Designing a minibinder for Candida boidinii putative peroxiredoxin-A

The surface that the binder covers on putative peroxiredoxin-A from Candida boidinii is a helical patch with neighbouring loops, where proline, leucine and isoleucine lie among lysine and arginine side chains. The binder has 71 residues and meets this patch mainly with its first and third helices.

Target sequence: APIKRGDRFPTTDDVYYIPPEGGEPGPLELSKFVKTKKFVVVSVPGAFTPPCTEQHLPGYIKNLPRILSKGVDFVLVISQNDPFVLKGWKKELGAADAKKLVFVSDPNLKLTKKLGSTIDLSAIGLGTRSGRLALIVNRSGIVEYAAIENGGEVDVSTAQKIIAKL

Starting binder: MSREEEFRELVYIISGYLFRGMDEEEEARLARRLGLSPEEFAELMRAAYALYYGDDEEFERAFRRFLRARQ

Predicted complex (target, then binder):
Amino acid sequence: APIKRGDRFPTTDDVYYIPPEGGEPGPLELSKFVKTKKFVVVSVPGAFTPPCTEQHLPGYIKNLPRILSKGVDFVLVISQNDPFVLKGWKKELGAADAKKLVFVSDPNLKLTKKLGSTIDLSAIGLGTRSGRLALIVNRSGIVEYAAIENGGEVDVSTAQKIIAKL
Amino acid sequence: MSREEEFRELVYIISGYLFRGMDEEEEARLARRLGLSPEEFAELMRAAYALYYGDDEEFERAFRRFLRARQ
């Protein structure tokens, strides 16, 4: 079942990112901040795809200071894509310097499966991916709000919808 | 509400106007509509950009300058 309000956010391993200073991909240790930090999660089917690039992520980038001003420590953007693809996509989005917008690779969908949000896009050559969602996770590691898309739409998981719940 | 919480609420409001391409006159009208001095408005803008770039030191400096301007 998809993750919902009141659920504990998973602290599984097997997610990766490239730190702002650059270098090689490394693990993101969820246990170091789940239960201590407040954060927003945005899960998307794929880097560089038109809906993610044109409809979904621009709002989070434009509204990043608004989100952070409401007491959010950082925003995680999660997809199956590898960390190098995500770094390139962050630059394409014009957000290379946005240190609190952190792009995180879930390459084996281990986290996505625990969130209950996989989507099969093999018919268009993308394989199994993360479905589109947005979450607010509080400083106790509990999901305060969950916006899960029905299919590939950008509707309930927008930055504006998340801000309304902060 | 602490002074920092109040500052963050104002930063939230000002952050809604980032990336709009406002000129000086438009910014001045916005500051007046919100009841902010030009100095207060400038520090809120600096704080909003500091949040975007993740520059915690600049955010703190903007907060302190804002408090001085508000006195």

All structures and binding changes here are computed predictions, not laboratory observations. Each candidate is made from, and compared with, the best design so far, called the incumbent.

1. Q: What happens when Y12D/G16D/F19E puts three acids on the binder's first helix? A: The result is a large predicted loss. Binder Y12 had hydrogen-bonded to target R66 and rested against R66, K70 and I163, while binder F19 lay against target K62. The candidate cannot be placed reliably. Acids might seem to suit a basic surface, but they probably cannot replace rings lying along the hydrocarbon stems of lysine and arginine. The starting design remains the incumbent.

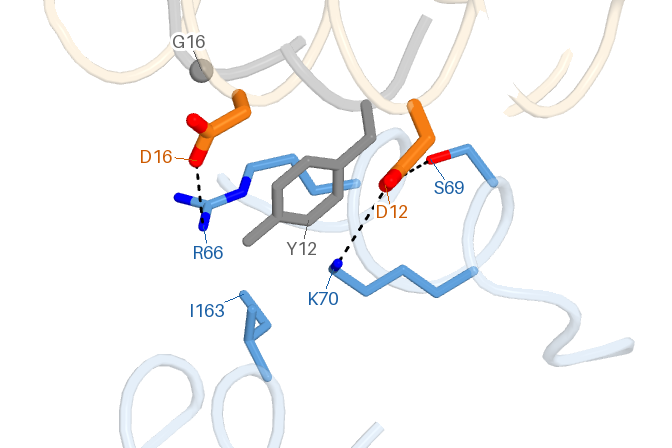
Y12D and G16D near target R66, S69, K70 and I163, with old side chains gray, new ones orange and target residues blue. In every panel, a dashed line is a polar contact in that particular model; the text goes by what most predictions agree on, which may be fewer bonds.

2. Q: How does F19M/R20E/M45K, spanning the first and third helices, fare? A: It ranks far better and becomes the incumbent. Flexible binder M19 touches target N63 as well as K62, although binder S15 and L18 lose their packing with target P65. Binder positions 20 and 45 make no lasting contact before or after. Methionine may fit more easily, and trading arginine for glutamate may ease repulsion near target K62, but the three effects cannot be separated.

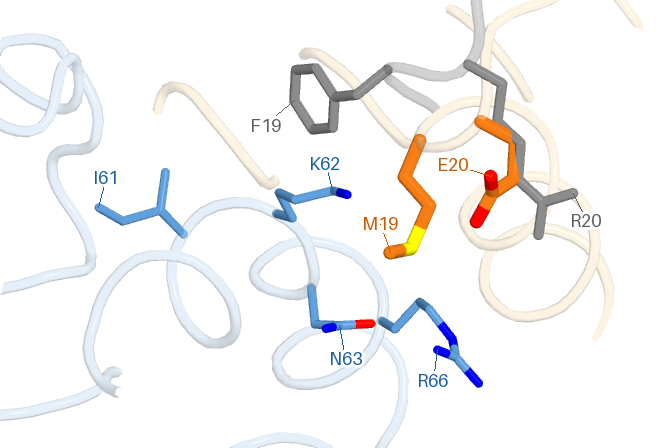
F19M and R20E with target I61, K62, N63 and R66.

3. Q: What about another first-helix charge reversal, R8E? A: It is predicted to be harmful and is dropped. Binder R8 grazes target L68 and S69, whereas E8 grazes only S69, and binder V11 loses its hold on that serine. The longer arginine may help seat this edge of the interface.

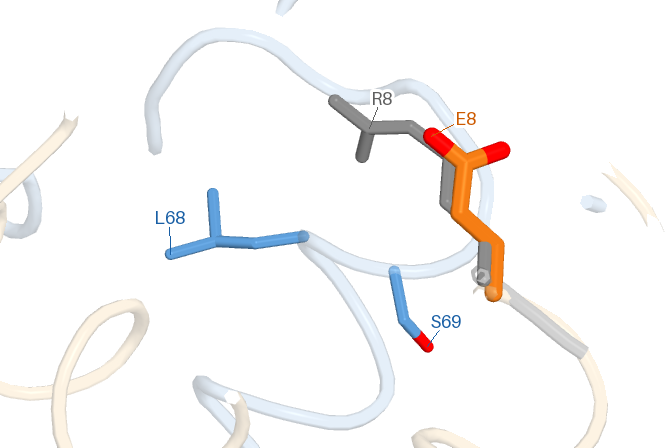
R8E beside target L68 and S69.

4. Q: What follows from M19S/L51D/D56Y, in the first, third and fourth helices? A: It underperforms badly in silico and is discarded. In the incumbent, M19 meets target K62 and N63, L51 covers target P65, L68 and S69, and D56 forms a salt bridge with target K100. With all three replaced, no dependable binding arrangement emerges. Putting a charge on the largely nonpolar spot under binder L51 is one plausible cost.

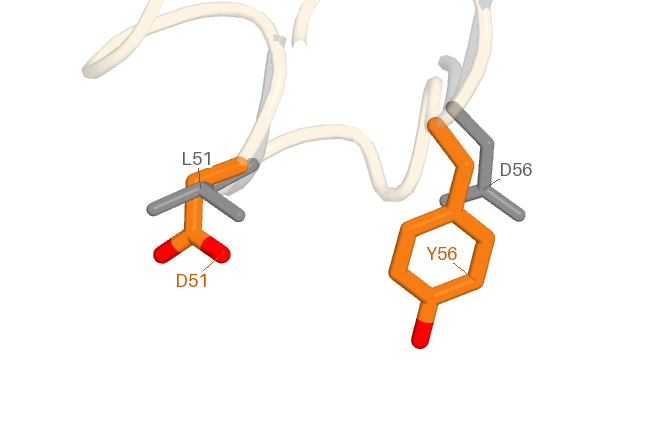
L51D and D56Y, with the old binder overlaid on the new pose and no target residue near enough to draw.

5. Q: What does removing a hydroxyl from the third helix with Y53F do? A: It probably ranks worse, so tyrosine stays. Either ring lies against target D97, and the contacts do not explain the difference. A polar ring tip may simply be a better neighbour for an aspartate.

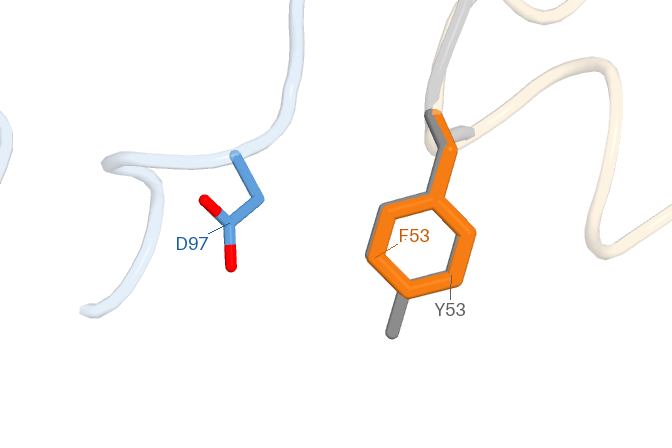
Y53F beside target D97.

6. Q: How does a longer third-helix side chain, A48M, compare? A: It is predicted to be tolerated, ranking about level, and is not adopted. Binder A48 only brushes target P65, while methionine settles against it. However, binder V11 loses contact with target S69, and binder Y52 loses a hydrogen bond to the backbone of target G94. The added packing may be offset by these losses.

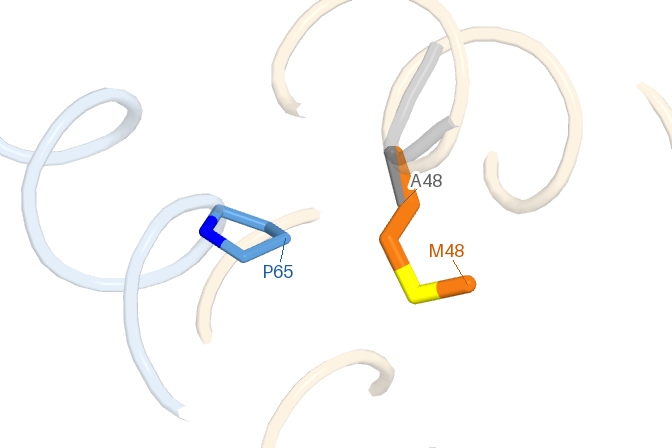
A48M beside target P65.

7. Q: What if Y12F/S15G/L44A trims side chains in the first and third helices? A: The set is predicted to be very damaging and is dropped. Binder F12 keeps the ring's packing without the hydrogen bond to target R66, G15 only skims the target, and position 44 stays out of contact. Binder E20 gains contact with target K62, but the binder's V11, L51 and Y52 lose their links to the target's S69, P65 and G94, respectively. Glycine may loosen its helix, or the smaller A44 may support the fold less well.

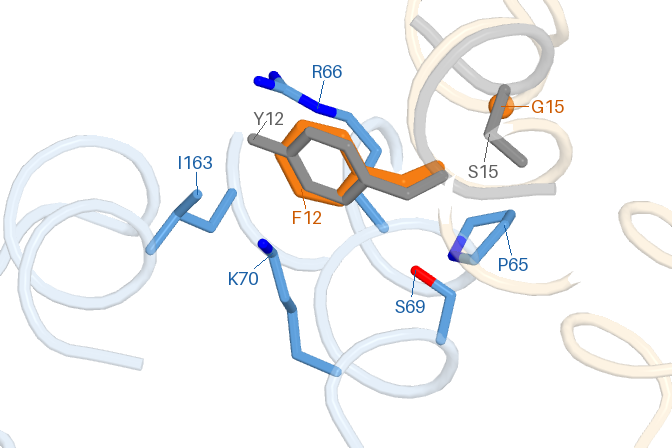
Y12F and S15G with target P65, R66, S69, K70 and I163.

8. Q: And Y12F alone? A: It outperforms the incumbent in silico and takes its place. The ring still lies against target R66, K70 and I163, so the lost hydrogen bond to R66 appears dispensable, with nonpolar packing doing the work. This also points to S15G, L44A or their combination with Y12F as the source of the preceding loss.

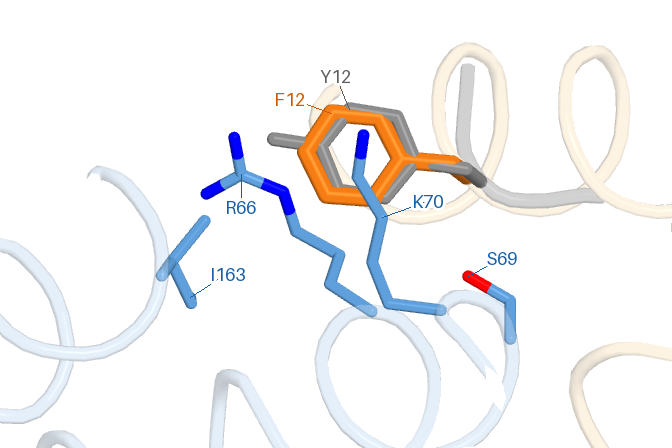
Y12F with target R66, S69, K70 and I163.

9. Q: Where does R3P/S15A/Y17P, all in the first helix, rank? A: It brings a predicted gain, and all three mutations are carried forward. Binder S15 had rested against target R66, whereas A15 only brushes P65 and R66. Binder M19 exchanges target N63 for P65, and binder positions 3 and 17 make no lasting contact either way. Alanine favors helices, while proline within one usually disrupts it, so the helix may have adjusted locally. The contacts do not settle why the set helps.

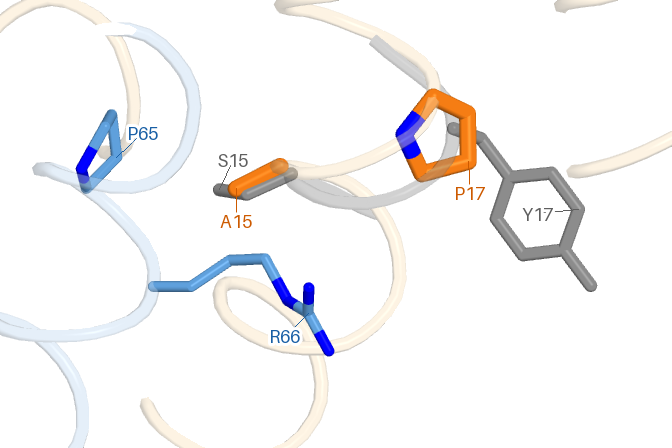
S15A and Y17P with target P65 and R66.

10. Q: What comes of M19Y in the first helix together with A48V/Y52I in the third? A: The candidate ranks far worse and is set aside, with no trustworthy placement on the target. The incumbent's M19 touches target K62 and P65, and its A48 grazes that proline. Its Y52 spans target L64, P65 and A98 while hydrogen-bonding to the backbone of G94. Isoleucine has neither that reach nor the hydroxyl, though crowding by the other two mutations could also matter.

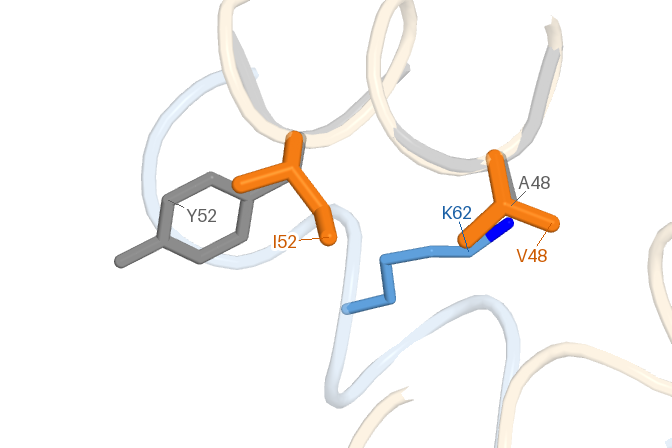
Y52I and A48V with target K62, the old binder superimposed on the new pose.

11. Q: How does A15I/M19W/Y53W, which enlarges three side chains, perform? A: A large loss is predicted, and the incumbent stands. Binder A15 and M19 had sat by target P65, and binder Y53 against target D97, but now the docking is uncertain. There may be too little room for this much bulk, although no single mutation can be blamed.

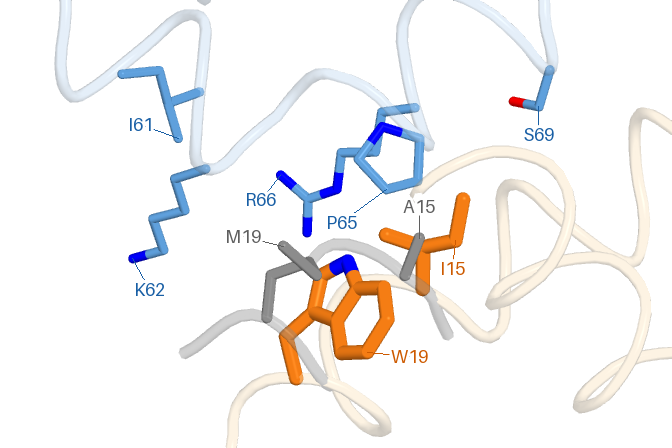
M19W and A15I with target I61, K62, P65, R66 and S69.

12. Q: What is the effect of E9Q/L51Q/G54A, in the first helix, the third helix and a loop? A: It is predicted to be very harmful and is not kept. Binder E9 had lightly touched target K70, and binder G54 target K99 and K100, while L51 covered target P65, L68 and S69. No convincing complex remains. As in candidate 4, a polar replacement for the leucine is suspect, but losing glycine could also strain the loop.

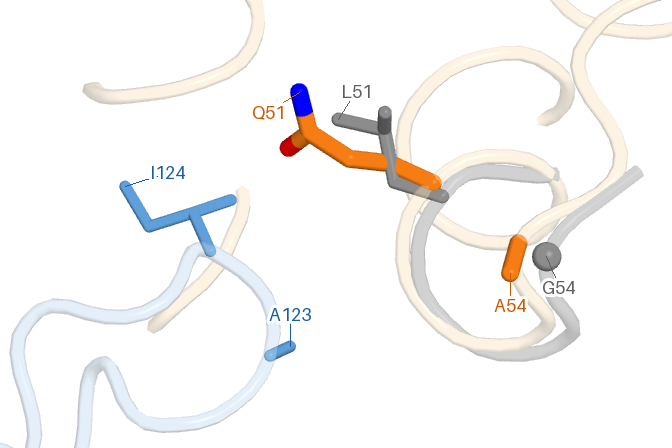
L51Q and G54A with target A123 and I124, the old binder overlaid on the new pose.

13. Q: What about L10Y/L44V/E57A, in the first, third and fourth helices? A: It underperforms in silico and is dropped. None of these positions holds a target contact before or after. Elsewhere, binder R8 gains packing with target S69 and binder E9 a salt bridge with target K70, while binder M19 loses target K62. The effect is presumably indirect, perhaps through how the binder's helices sit together.

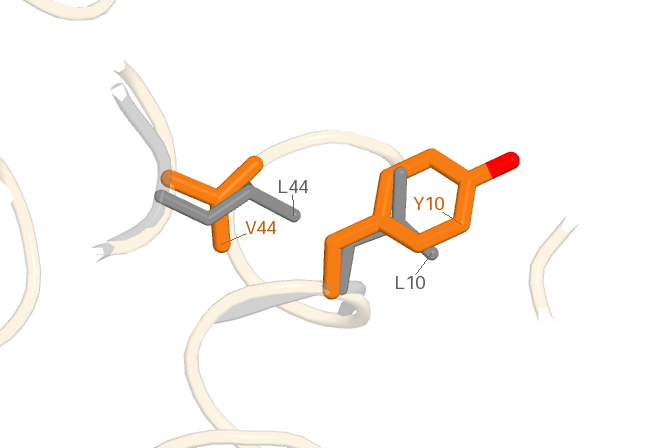
L10Y and L44V, with no target residue close enough to show.

14. Q: How does F12N, a small amide in the first helix, compare? A: It ranks far worse, so phenylalanine stays. The ring's packing against target R66, K70 and I163 gives way to glancing contact with R66, S69 and K70. This single mutation suggests that the site needs a broad nonpolar surface, which also fits the result with aspartate in candidate 1.

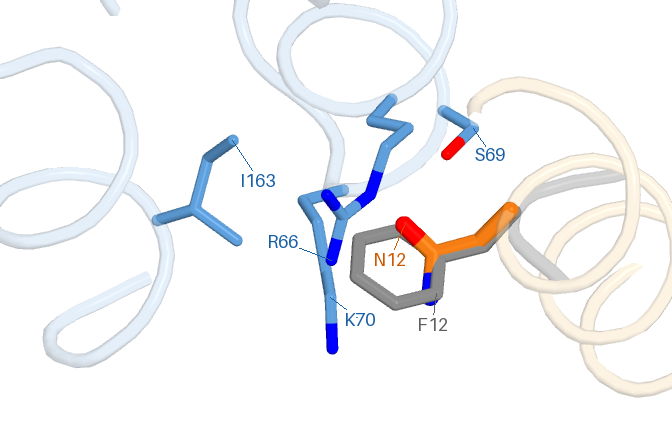
F12N with target R66, S69, K70 and I163.

15. Q: What does R8E/P17Y/E20N in the first helix bring? A: It brings a large predicted loss and is discarded, having no well-defined position on the target. In the present incumbent, E20 lies against target K62 and forms a salt bridge with it, which neutral asparagine cannot do. Binder R8 grazes target L68, S69 and G71, and binder P17 has no lasting contact. R8E already ranks worse alone, so the salt bridge may be only part of the explanation.

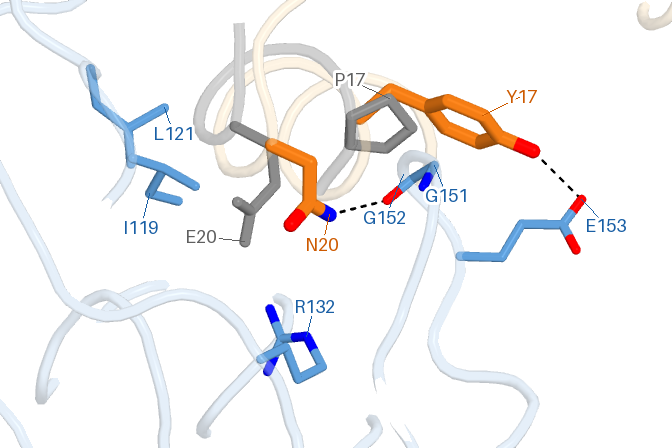
E20N and P17Y with target I119, L121, R132 and E153, the old binder superimposed on the new pose.

16. Q: What does D56Y do by itself in the fourth helix? A: It is predicted to be highly damaging, and aspartate is retained. Tyrosine still touches target K100, but the salt bridge is gone. Binder Y52 also loses its hydrogen bond to target G94, while binder R8 gains one to the backbone of target S69. At this lysine, charge pairing appears to be worth more than ring packing.

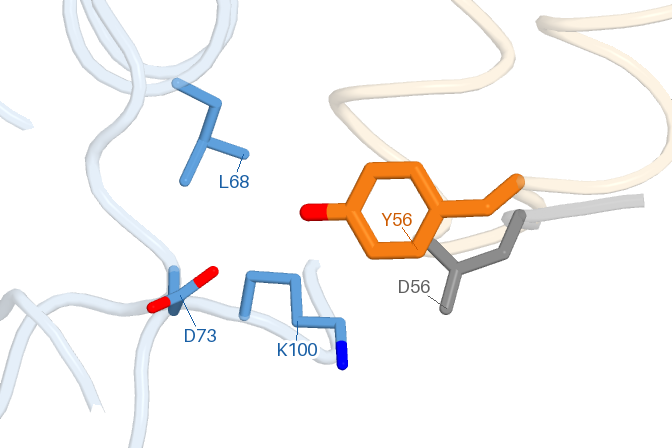
D56Y with target L68, D73 and K100.

17. Q: How does P3E/A15S/M19F, which restores two starting residues in the first helix, fare? A: It ranks worse and is not adopted. Binder position 3 remains out of contact, S15 brushes target P65 and R66 as alanine did, and F19 meets target K62 and P65 as methionine did. Binder E9 even gains a salt bridge with target K70, and binder Y52 reaches target I61. The contacts do not account for this loss.

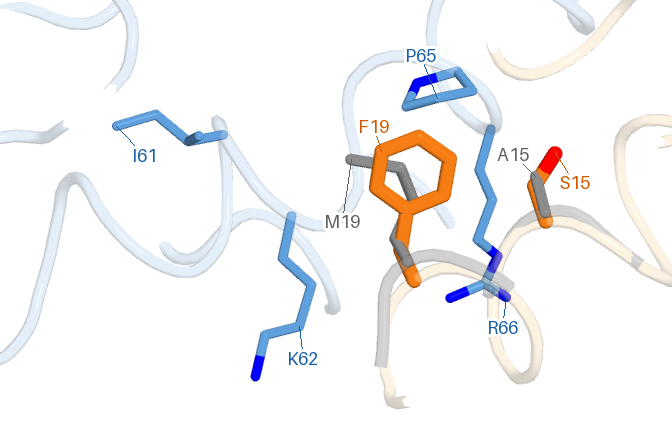
M19F and A15S with target I61, K62, P65 and R66.

The best design overall is candidate 9, which carries R3P/Y12F/S15A/Y17P/F19M/R20E/M45K. It ranks far better than the start in silico, and its interface is predicted with confidence.

Final binder: MSPEEEFRELVFIIAGPLMEGMDEEEEARLARRLGLSPEEFAELKRAAYALYYGDDEEFERAFRRFLRARQ

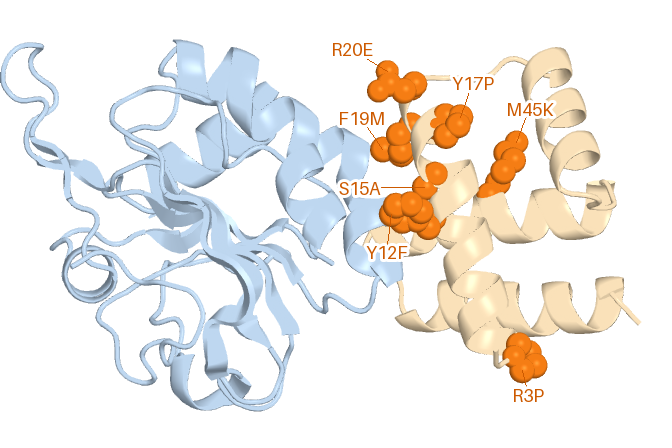
The whole final complex, with the target pale blue, the binder pale orange and side chains that differ from the start as orange spheres.

What, then, does this target want? The predictions favor nonpolar packing along the target helix around P65, flanked by acids paired with particular lysines. On the binder's first helix, they favor phenylalanine at 12 against target R66, K70 and I163. Methionine at 19 and glutamate at 20, both beside target K62, and a small alanine at 15 also belong to the preferred design, though each is tested only in combination.

Further along the binder, the predictions favor keeping a nonpolar leucine at 51 over target P65 and L68 and a tyrosine at 52 that reaches target G94, again on evidence from combined mutations. Tyrosine is probably preferred at 53, beside target D97, and aspartate at 56, paired with target K100, is strongly preferred to tyrosine. The predictions argue against small polar residues at binder position 12 and, less directly, against polar residues at 51 or added bulk at 15 and 19. They also discourage adding acids merely because the target surface is basic: binder position 8 does better with arginine than with glutamate.